# Binding a SnoaL-like domain

An asparagine in a loop of the target, a SnoaL-like domain-containing protein from Actinomycetes, marked the binding site: it hydrogen-bonded to the backbone of a 73-residue minibinder. Beside it lay a cluster of phenylalanines, bordered by arginines.

Target sequence: MTTAVETTLAHFNAWTGGDFEEALRHVSPDVVCDTPNGTLTGPEAYRGFMGPFAASLRSSKLLAAFGDDHQALIMYDAETALVADAPGAELHTVRDGLITSIKIIFDRQPFVEARRS

Starting binder: IEVRLVDDNIAEVDFEAKDGEPYIFFIVYDYDPKSDEIEIGVFLMGYPLSVLNKISESDLEEIGEKIKALLKQ

Predicted structure:
Amino acid sequence: MTTAVETTLAHFNAWTGGDFEEALRHVSPDVVCDTPNGTLTGPEAYRGFMGPFAASLRSSKLLAAFGDDHQALIMYDAETALVADAPGAELHTVRDGLITSIKIIFDRQPFVEARRS
Amino acid sequence: IEVRLVDDNIAEVDFEAKDGEPYIFFIVYDYDPKSDEIEIGVFLMGYPLSVLNKISESDLEEIGEKIKALLKQ
């Protein structure tokens, strides 16, 4: 009865709500995460990338969520301490109630510019 | 290594890699004054992931100790 969207939203609500360990409970030990910055393999690499981002959040807003039995696509706005306008989109593949693949799309340039001064 | 606090749980670090290349990192940290333990993570959104090869475990330990020192002032 659990759709991919239900798993993806549980994961999203957890990390945006300040509970990254709960977010990781929805992630497969075999997860592969593709980002504009490079590819992350396994939950600990994923935590190293997303954990500090999640800890820097000031607010977030889910804009849309769609999916079927196997995949979910979400888009959200985010405000961080370092970049005020950091929207993102994520395509998740879910198998047996766990996220096995994550593709994240966001604009890197505002983050590059934040460290230039 | 130079460190300054820029937000409640964020420090800015001026870092010179062994090859002489300068970096400015943001570090997200969680300090527990009861245990005097600190956890830190590098904010990676503005860098290729390979930047982690430039930062040693001893660099991270030094950064953490400098953050703790600033918090105790």

All structures and outcomes here were computed, and none was confirmed by experiment. Each step made one or more swaps in the baseline, the best binder up to that point.

## The binder's central loop

The first step, L44R, was predicted to be strongly deleterious. The binder's L44 had rested against target F49 while its backbone hydrogen-bonded to that asparagine, N37. With arginine, no reliable binding mode emerged, perhaps because a charged group was poorly accommodated beside the aromatic ring.

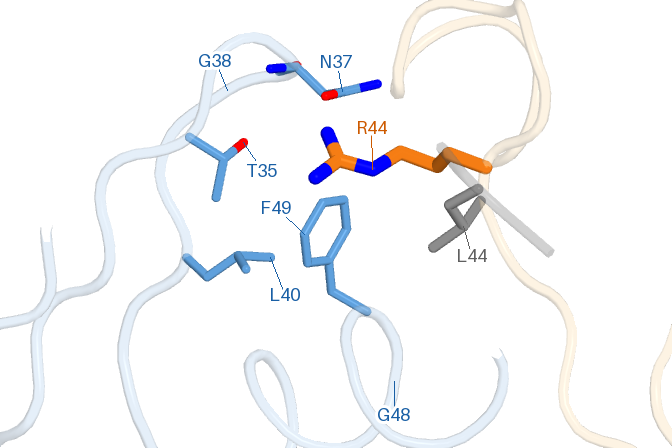
L44R overlaid on the earlier pose near target N37 and F49, with the old side chain gray, the new one orange and target residues blue. Here and below, any dashes link polar atoms that lie close in one sampled model; a bond that most other predictions lack is treated as absent in the text.

Combining I24H, M45K and Y47D also gave a large predicted loss. Binder M45 had nestled among target F49, F53, F106 and F111, while Y47 and, marginally, I24 touched target R115. The variant could not be placed with confidence. Burying lysine among phenylalanines was a plausible cause, though no swap was isolated.

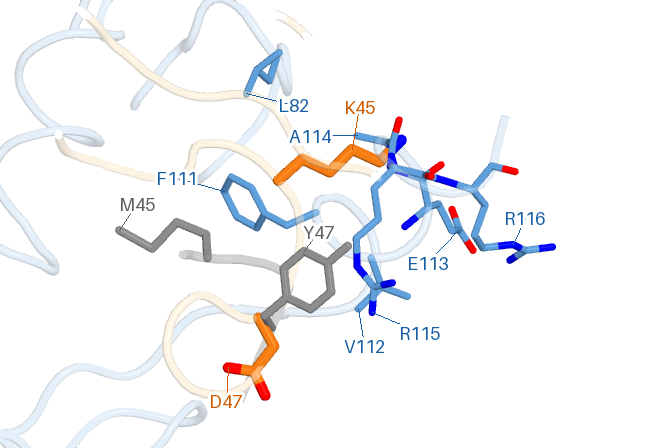
M45K and Y47D overlaid on the earlier pose, near target L82, F111 and R115.

G46D improved predicted binding. Glycine had offered only a backbone hydrogen bond to target R115. Aspartate formed a salt bridge with that arginine and lay against it and target F111 and V112, while binder I24 settled onto R115. Complementary charge and added contact probably both helped, and D46 entered the baseline.

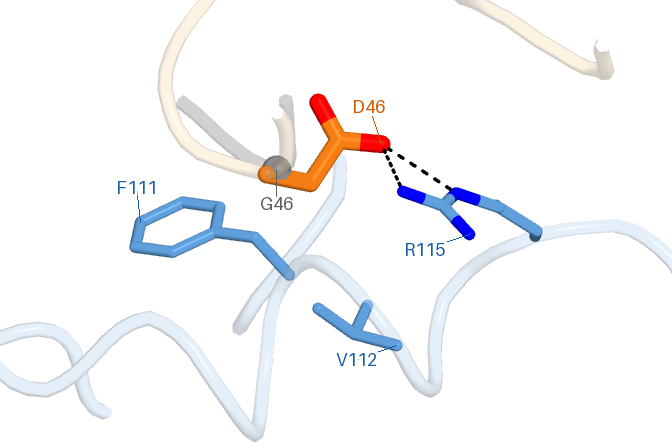
G46D with target F111, V112 and R115.

The pair I24V and M45G underperformed this baseline in silico. Valine still contacted target R115, but glycine kept only the backbone bond to target N37 and vacated the phenylalanine cluster. Binder L44 also lost its bond to N37. The emptied hydrophobic pocket seemed the likelier explanation.

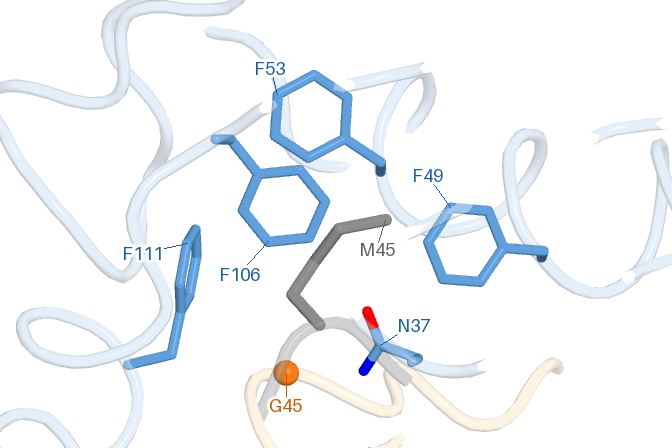
M45G with target N37, F49, F53, F106 and F111.

F43N with Y47N was predicted to be very harmful. The binder's F43 had covered target P52, F53, L82 and F111, and its Y47 had both leaned on and hydrogen-bonded to target R115. No convincing complex remained, suggesting that small amides could not replace one or both rings.

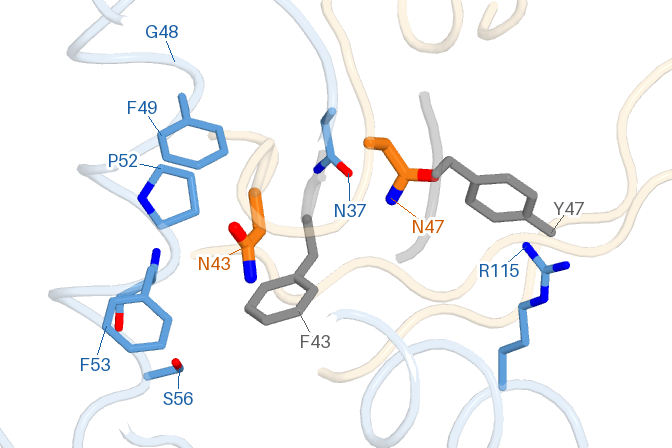
F43N and Y47N near target N37, P52, F53 and R115.

Predicted binding was sharply reduced by E12L plus M45I. In the binder's second strand, leucine gave up E12's contact and hydrogen bond with target R116, and binder D14 lost its salt bridge to the same arginine. Isoleucine stayed in the aromatic cluster but missed target F49, possibly because a branched side chain reaches less far than methionine. Either swap could have been responsible.

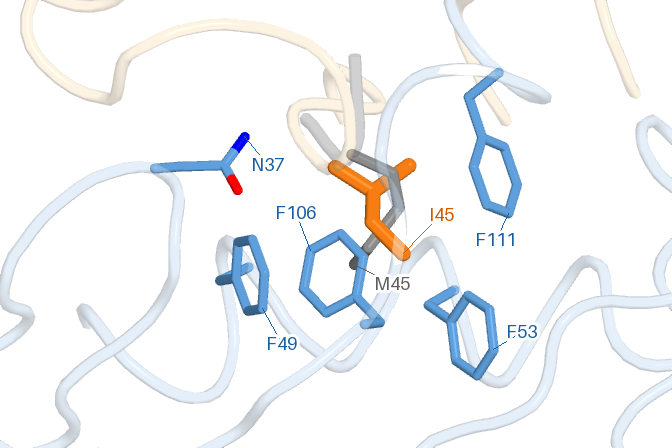
M45I among target N37, F49, F53, F106 and F111.

## Around the target's R115 and R116

F26S, in the binder's third strand, was predicted to be neutral and was not kept. Phenylalanine had contacted target L82, A114 and R115, whereas serine only grazed L82. Bonds from binder E12 and D14 to target R116 disappeared too. The contacts did not explain why so much could be lost harmlessly.

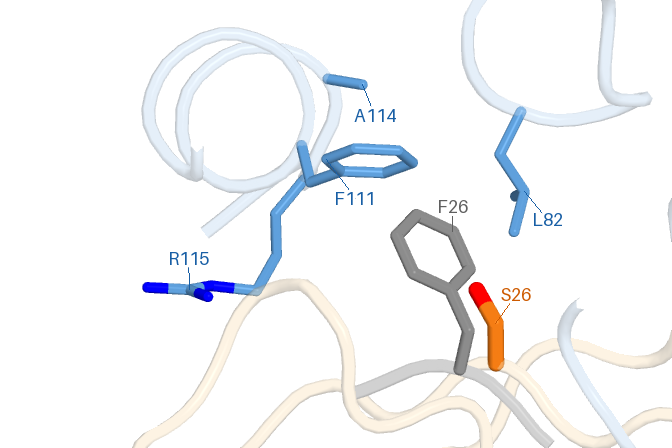
F26S with target L82, F111, A114 and R115.

The conservative swap D46E brought a predicted loss. Glutamate still touched target F111, V112 and R115, but the salt bridge to R115 was gone, as was that between binder D14 and target R116. Negative charge alone was apparently insufficient: the extra methylene may have put the carboxylate out of position.

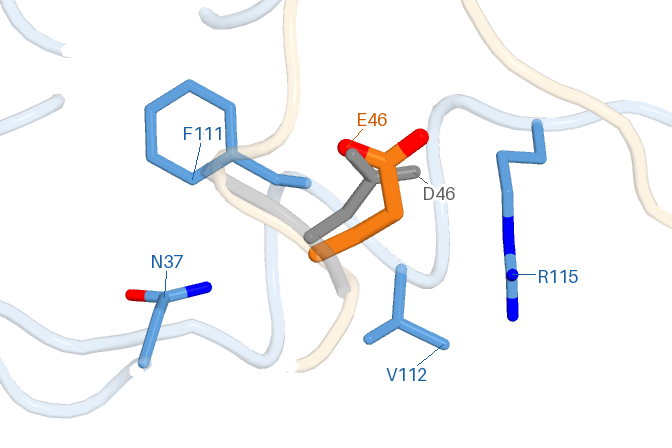
D46E with target N37, F111, V112 and R115.

Together, I24V, G41Y and D46H underperformed badly in silico. Valine preserved contact with target R115, and tyrosine pressed on target P52, which the glycine in the binder's fourth strand had scarcely reached. Histidine retained aspartate's packing without its salt bridge, and binder Y47 no longer lay against R115. Lost charge pairing, added bulk or both could have accounted for the result.

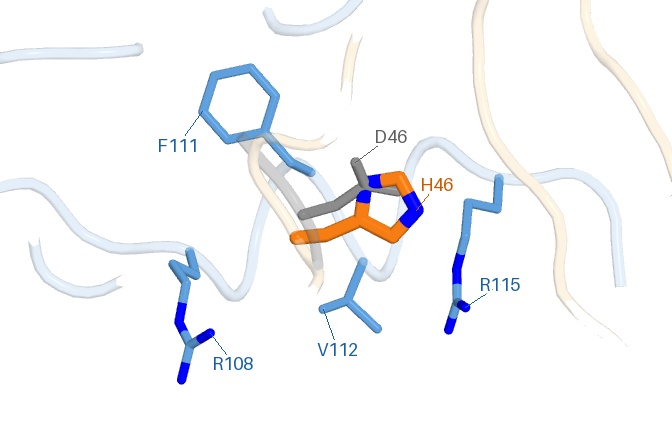
D46H with target R108, F111, V112 and R115.

The next step, R4E with V42F, was predicted to be deleterious. In the binder's first strand, glutamate turned a like-charge encounter with target R116 into a salt bridge, ordinarily a favorable change. Phenylalanine, like valine, only brushed target G48 and P52, but neighboring binder F43 shifted from target P52 to S56. That rearrangement may have outweighed the new ion pair, although the swaps were not separated.

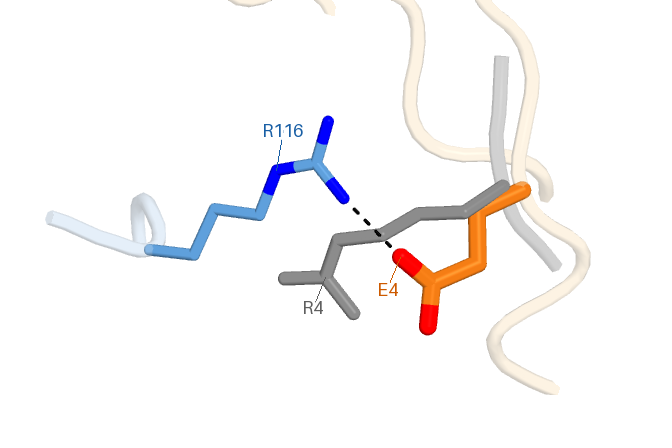
R4E beside target R116.

## The binder's helix and adjoining strands

A large predicted loss followed D7E, F26M and L49Y. Glutamate maintained the salt bridge to target R58, while methionine kept only target L82 among F26's partners. In the binder's helix, tyrosine preserved L49's backbone bond to target N37 but traded packing against target N37, G38 and F49 for A45, retaining L40. The ring may have fitted leucine's niche poorly, though contacts were also lost along the binder's strands.

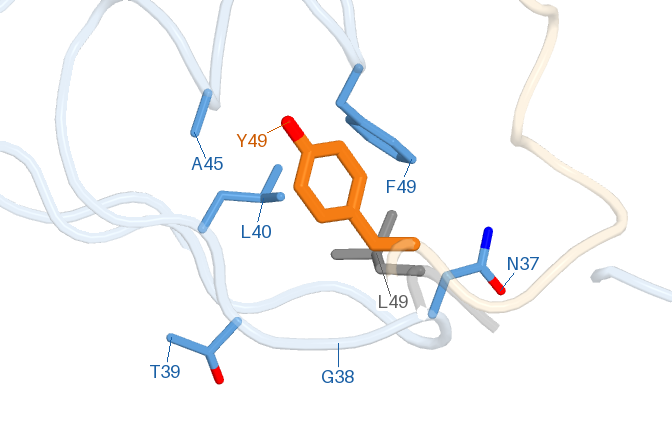
L49Y with target N37, G38, L40, A45 and F49.

R4L with L49E greatly reduced predicted binding, leaving no dependable placement for the binder. Its R4 had sat against target R116, and its L49 against target N37, G38, L40 and F49. A carboxylate would be costly to strip of water in that largely nonpolar niche, which made L49E the stronger suspect.

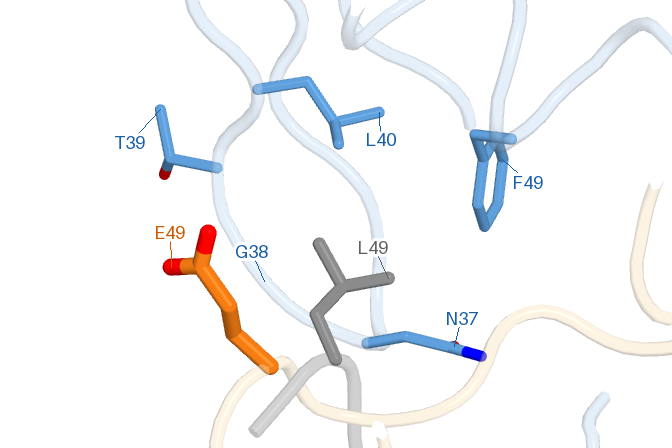
L49E overlaid on the earlier pose, near target N37, G38, L40 and F49.

On its own, G41L was predicted to be highly deleterious. Glycine had made only glancing contact with target P52, yet with leucine no credible complex was found. The position probably left little room for a side chain, so a residue with few contacts could still matter.

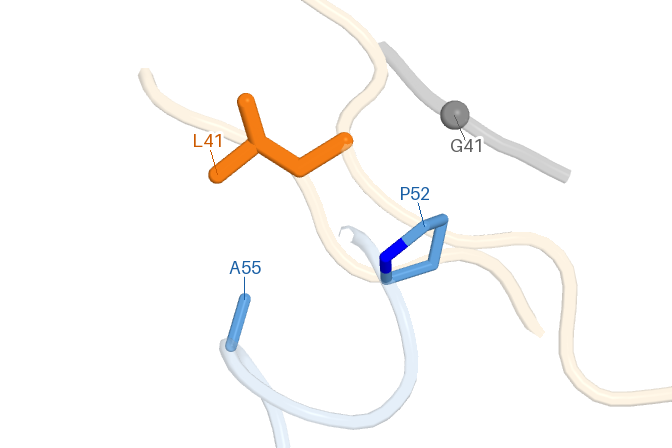
G41L overlaid on the earlier pose, beside target P52 and A55.

F26Y with L52K produced a large predicted gain, and both joined D46 in the baseline. Tyrosine kept contact with target L82 and R115, lost A114 and gained a hydrogen bond to the backbone of target R116, while binder E12 lost its own. Lysine, in the helix, just reached target G48, where leucine had made no lasting contact. The new hydroxyl was an appealing explanation, but this step could not divide the credit.

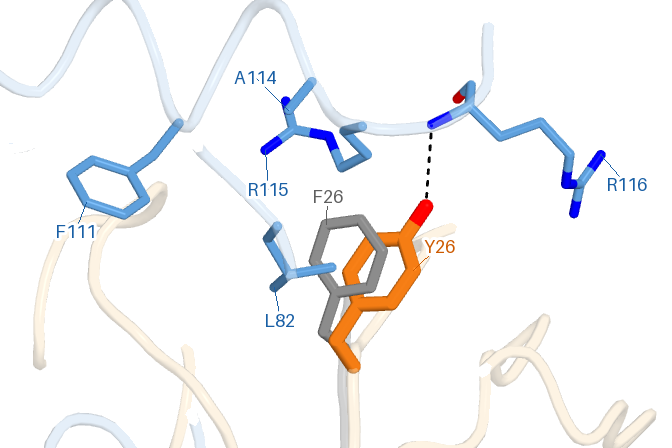
F26Y with target L82, F111, A114, R115 and R116.

## Across the binder's sheet

The combination of I1M, E2K and I10V was predicted to be beneficial and was carried forward. Binder positions 1 and 2 had no persistent target contact before or after. Position 10, in the second strand, went from skimming target S56, A81 and L82 to skimming R58 and A81. Farther away, binder D46 gained a backbone hydrogen bond to target R108, but contacts at the swapped positions offered no clear explanation.

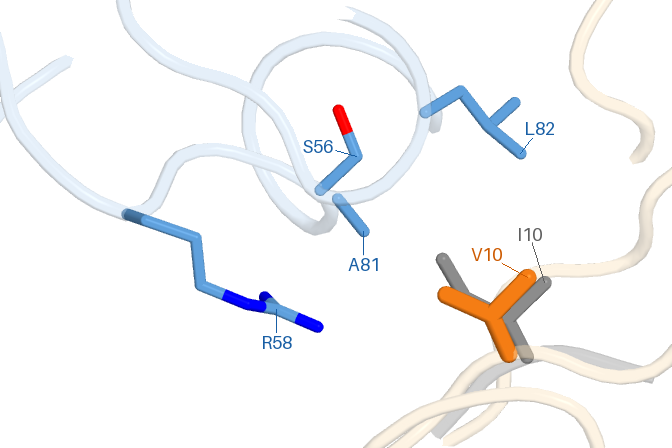
I10V with target S56, R58, A81 and L82.

V42I left predicted binding essentially unchanged, and the baseline kept valine. Both side chains only skirted target G48 and P52. Each is branched, nonpolar and well suited to a strand, so the extra carbon presumably made little difference.

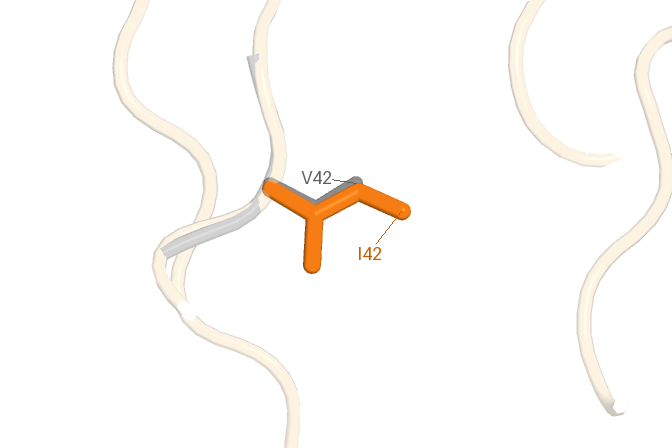
V42I, with no target residue near enough to be drawn.

G41R was predicted to be severely harmful. Arginine made fuller contact with target P52 than glycine had, and binder F43 also met that proline, while binder V28 lost it. As with leucine and tyrosine here, the added bulk may have disturbed how the sheet sat against the target's helix.

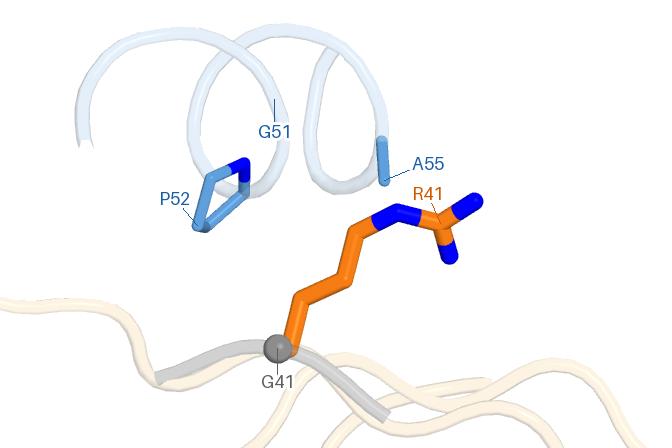
G41R with target G51, P52 and A55.

Y26Q underperformed the baseline by a wide margin in silico. Tyrosine had rested on target L82 and R115 and hydrogen-bonded to the backbone of R116; with glutamine, the binder's placement became uncertain. A flexible amide apparently could not replace a hydroxyl held on a rigid ring. Still, serine had matched phenylalanine in an earlier baseline, so a ring was not a universal requirement.

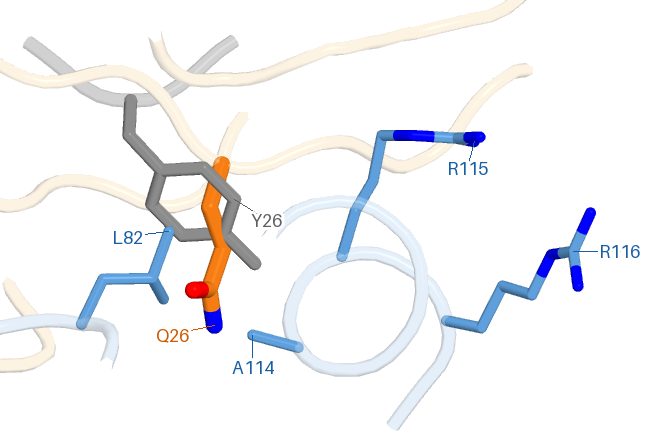
Y26Q with target L82, A114, R115 and R116.

## The interface as a whole

The best design carried I1M, E2K, I10V, F26Y, G46D and L52K. It far outperformed the starting binder in silico, and its interface was predicted with confidence.

Final binder: MKVRLVDDNVAEVDFEAKDGEPYIFYIVYDYDPKSDEIEIGVFLMDYPLSVKNKISESDLEEIGEKIKALLKQ

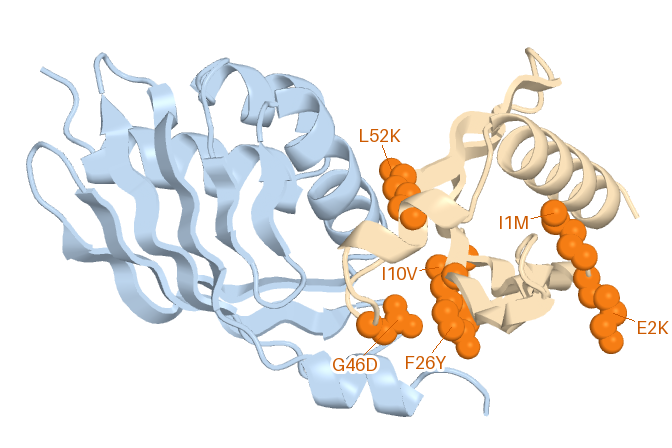
The final complex, with the target pale blue, the binder pale orange and side chains that differ from the start as orange spheres.

The predictions favored a binder whose backbone at positions 44, 45, 47 and 49 hydrogen-bonded to target N37, surrounded by largely nonpolar side chains. These were phenylalanine at 43 and methionine at 45 for the target's aromatic cluster, leucine at 44, tyrosine at 47 against target R115, and leucine at 49 beside target L40 and F49. Except at 44, these preferences rested on combined swaps.

At the target's arginines, the predictions favored well-placed polar groups. Aspartate at binder position 46 paired with R115 where glutamate and histidine did not, and tyrosine at 26 reached the backbone of R116. Binder D7 supplied a further salt bridge to target R58, as did E12 and D14 to R116.

The predictions disfavored bulk in place of binder G41, glutamine at 26, and variants that put charge at 44, 45 or 49 or shrank the side chains at 43, 45 and 47.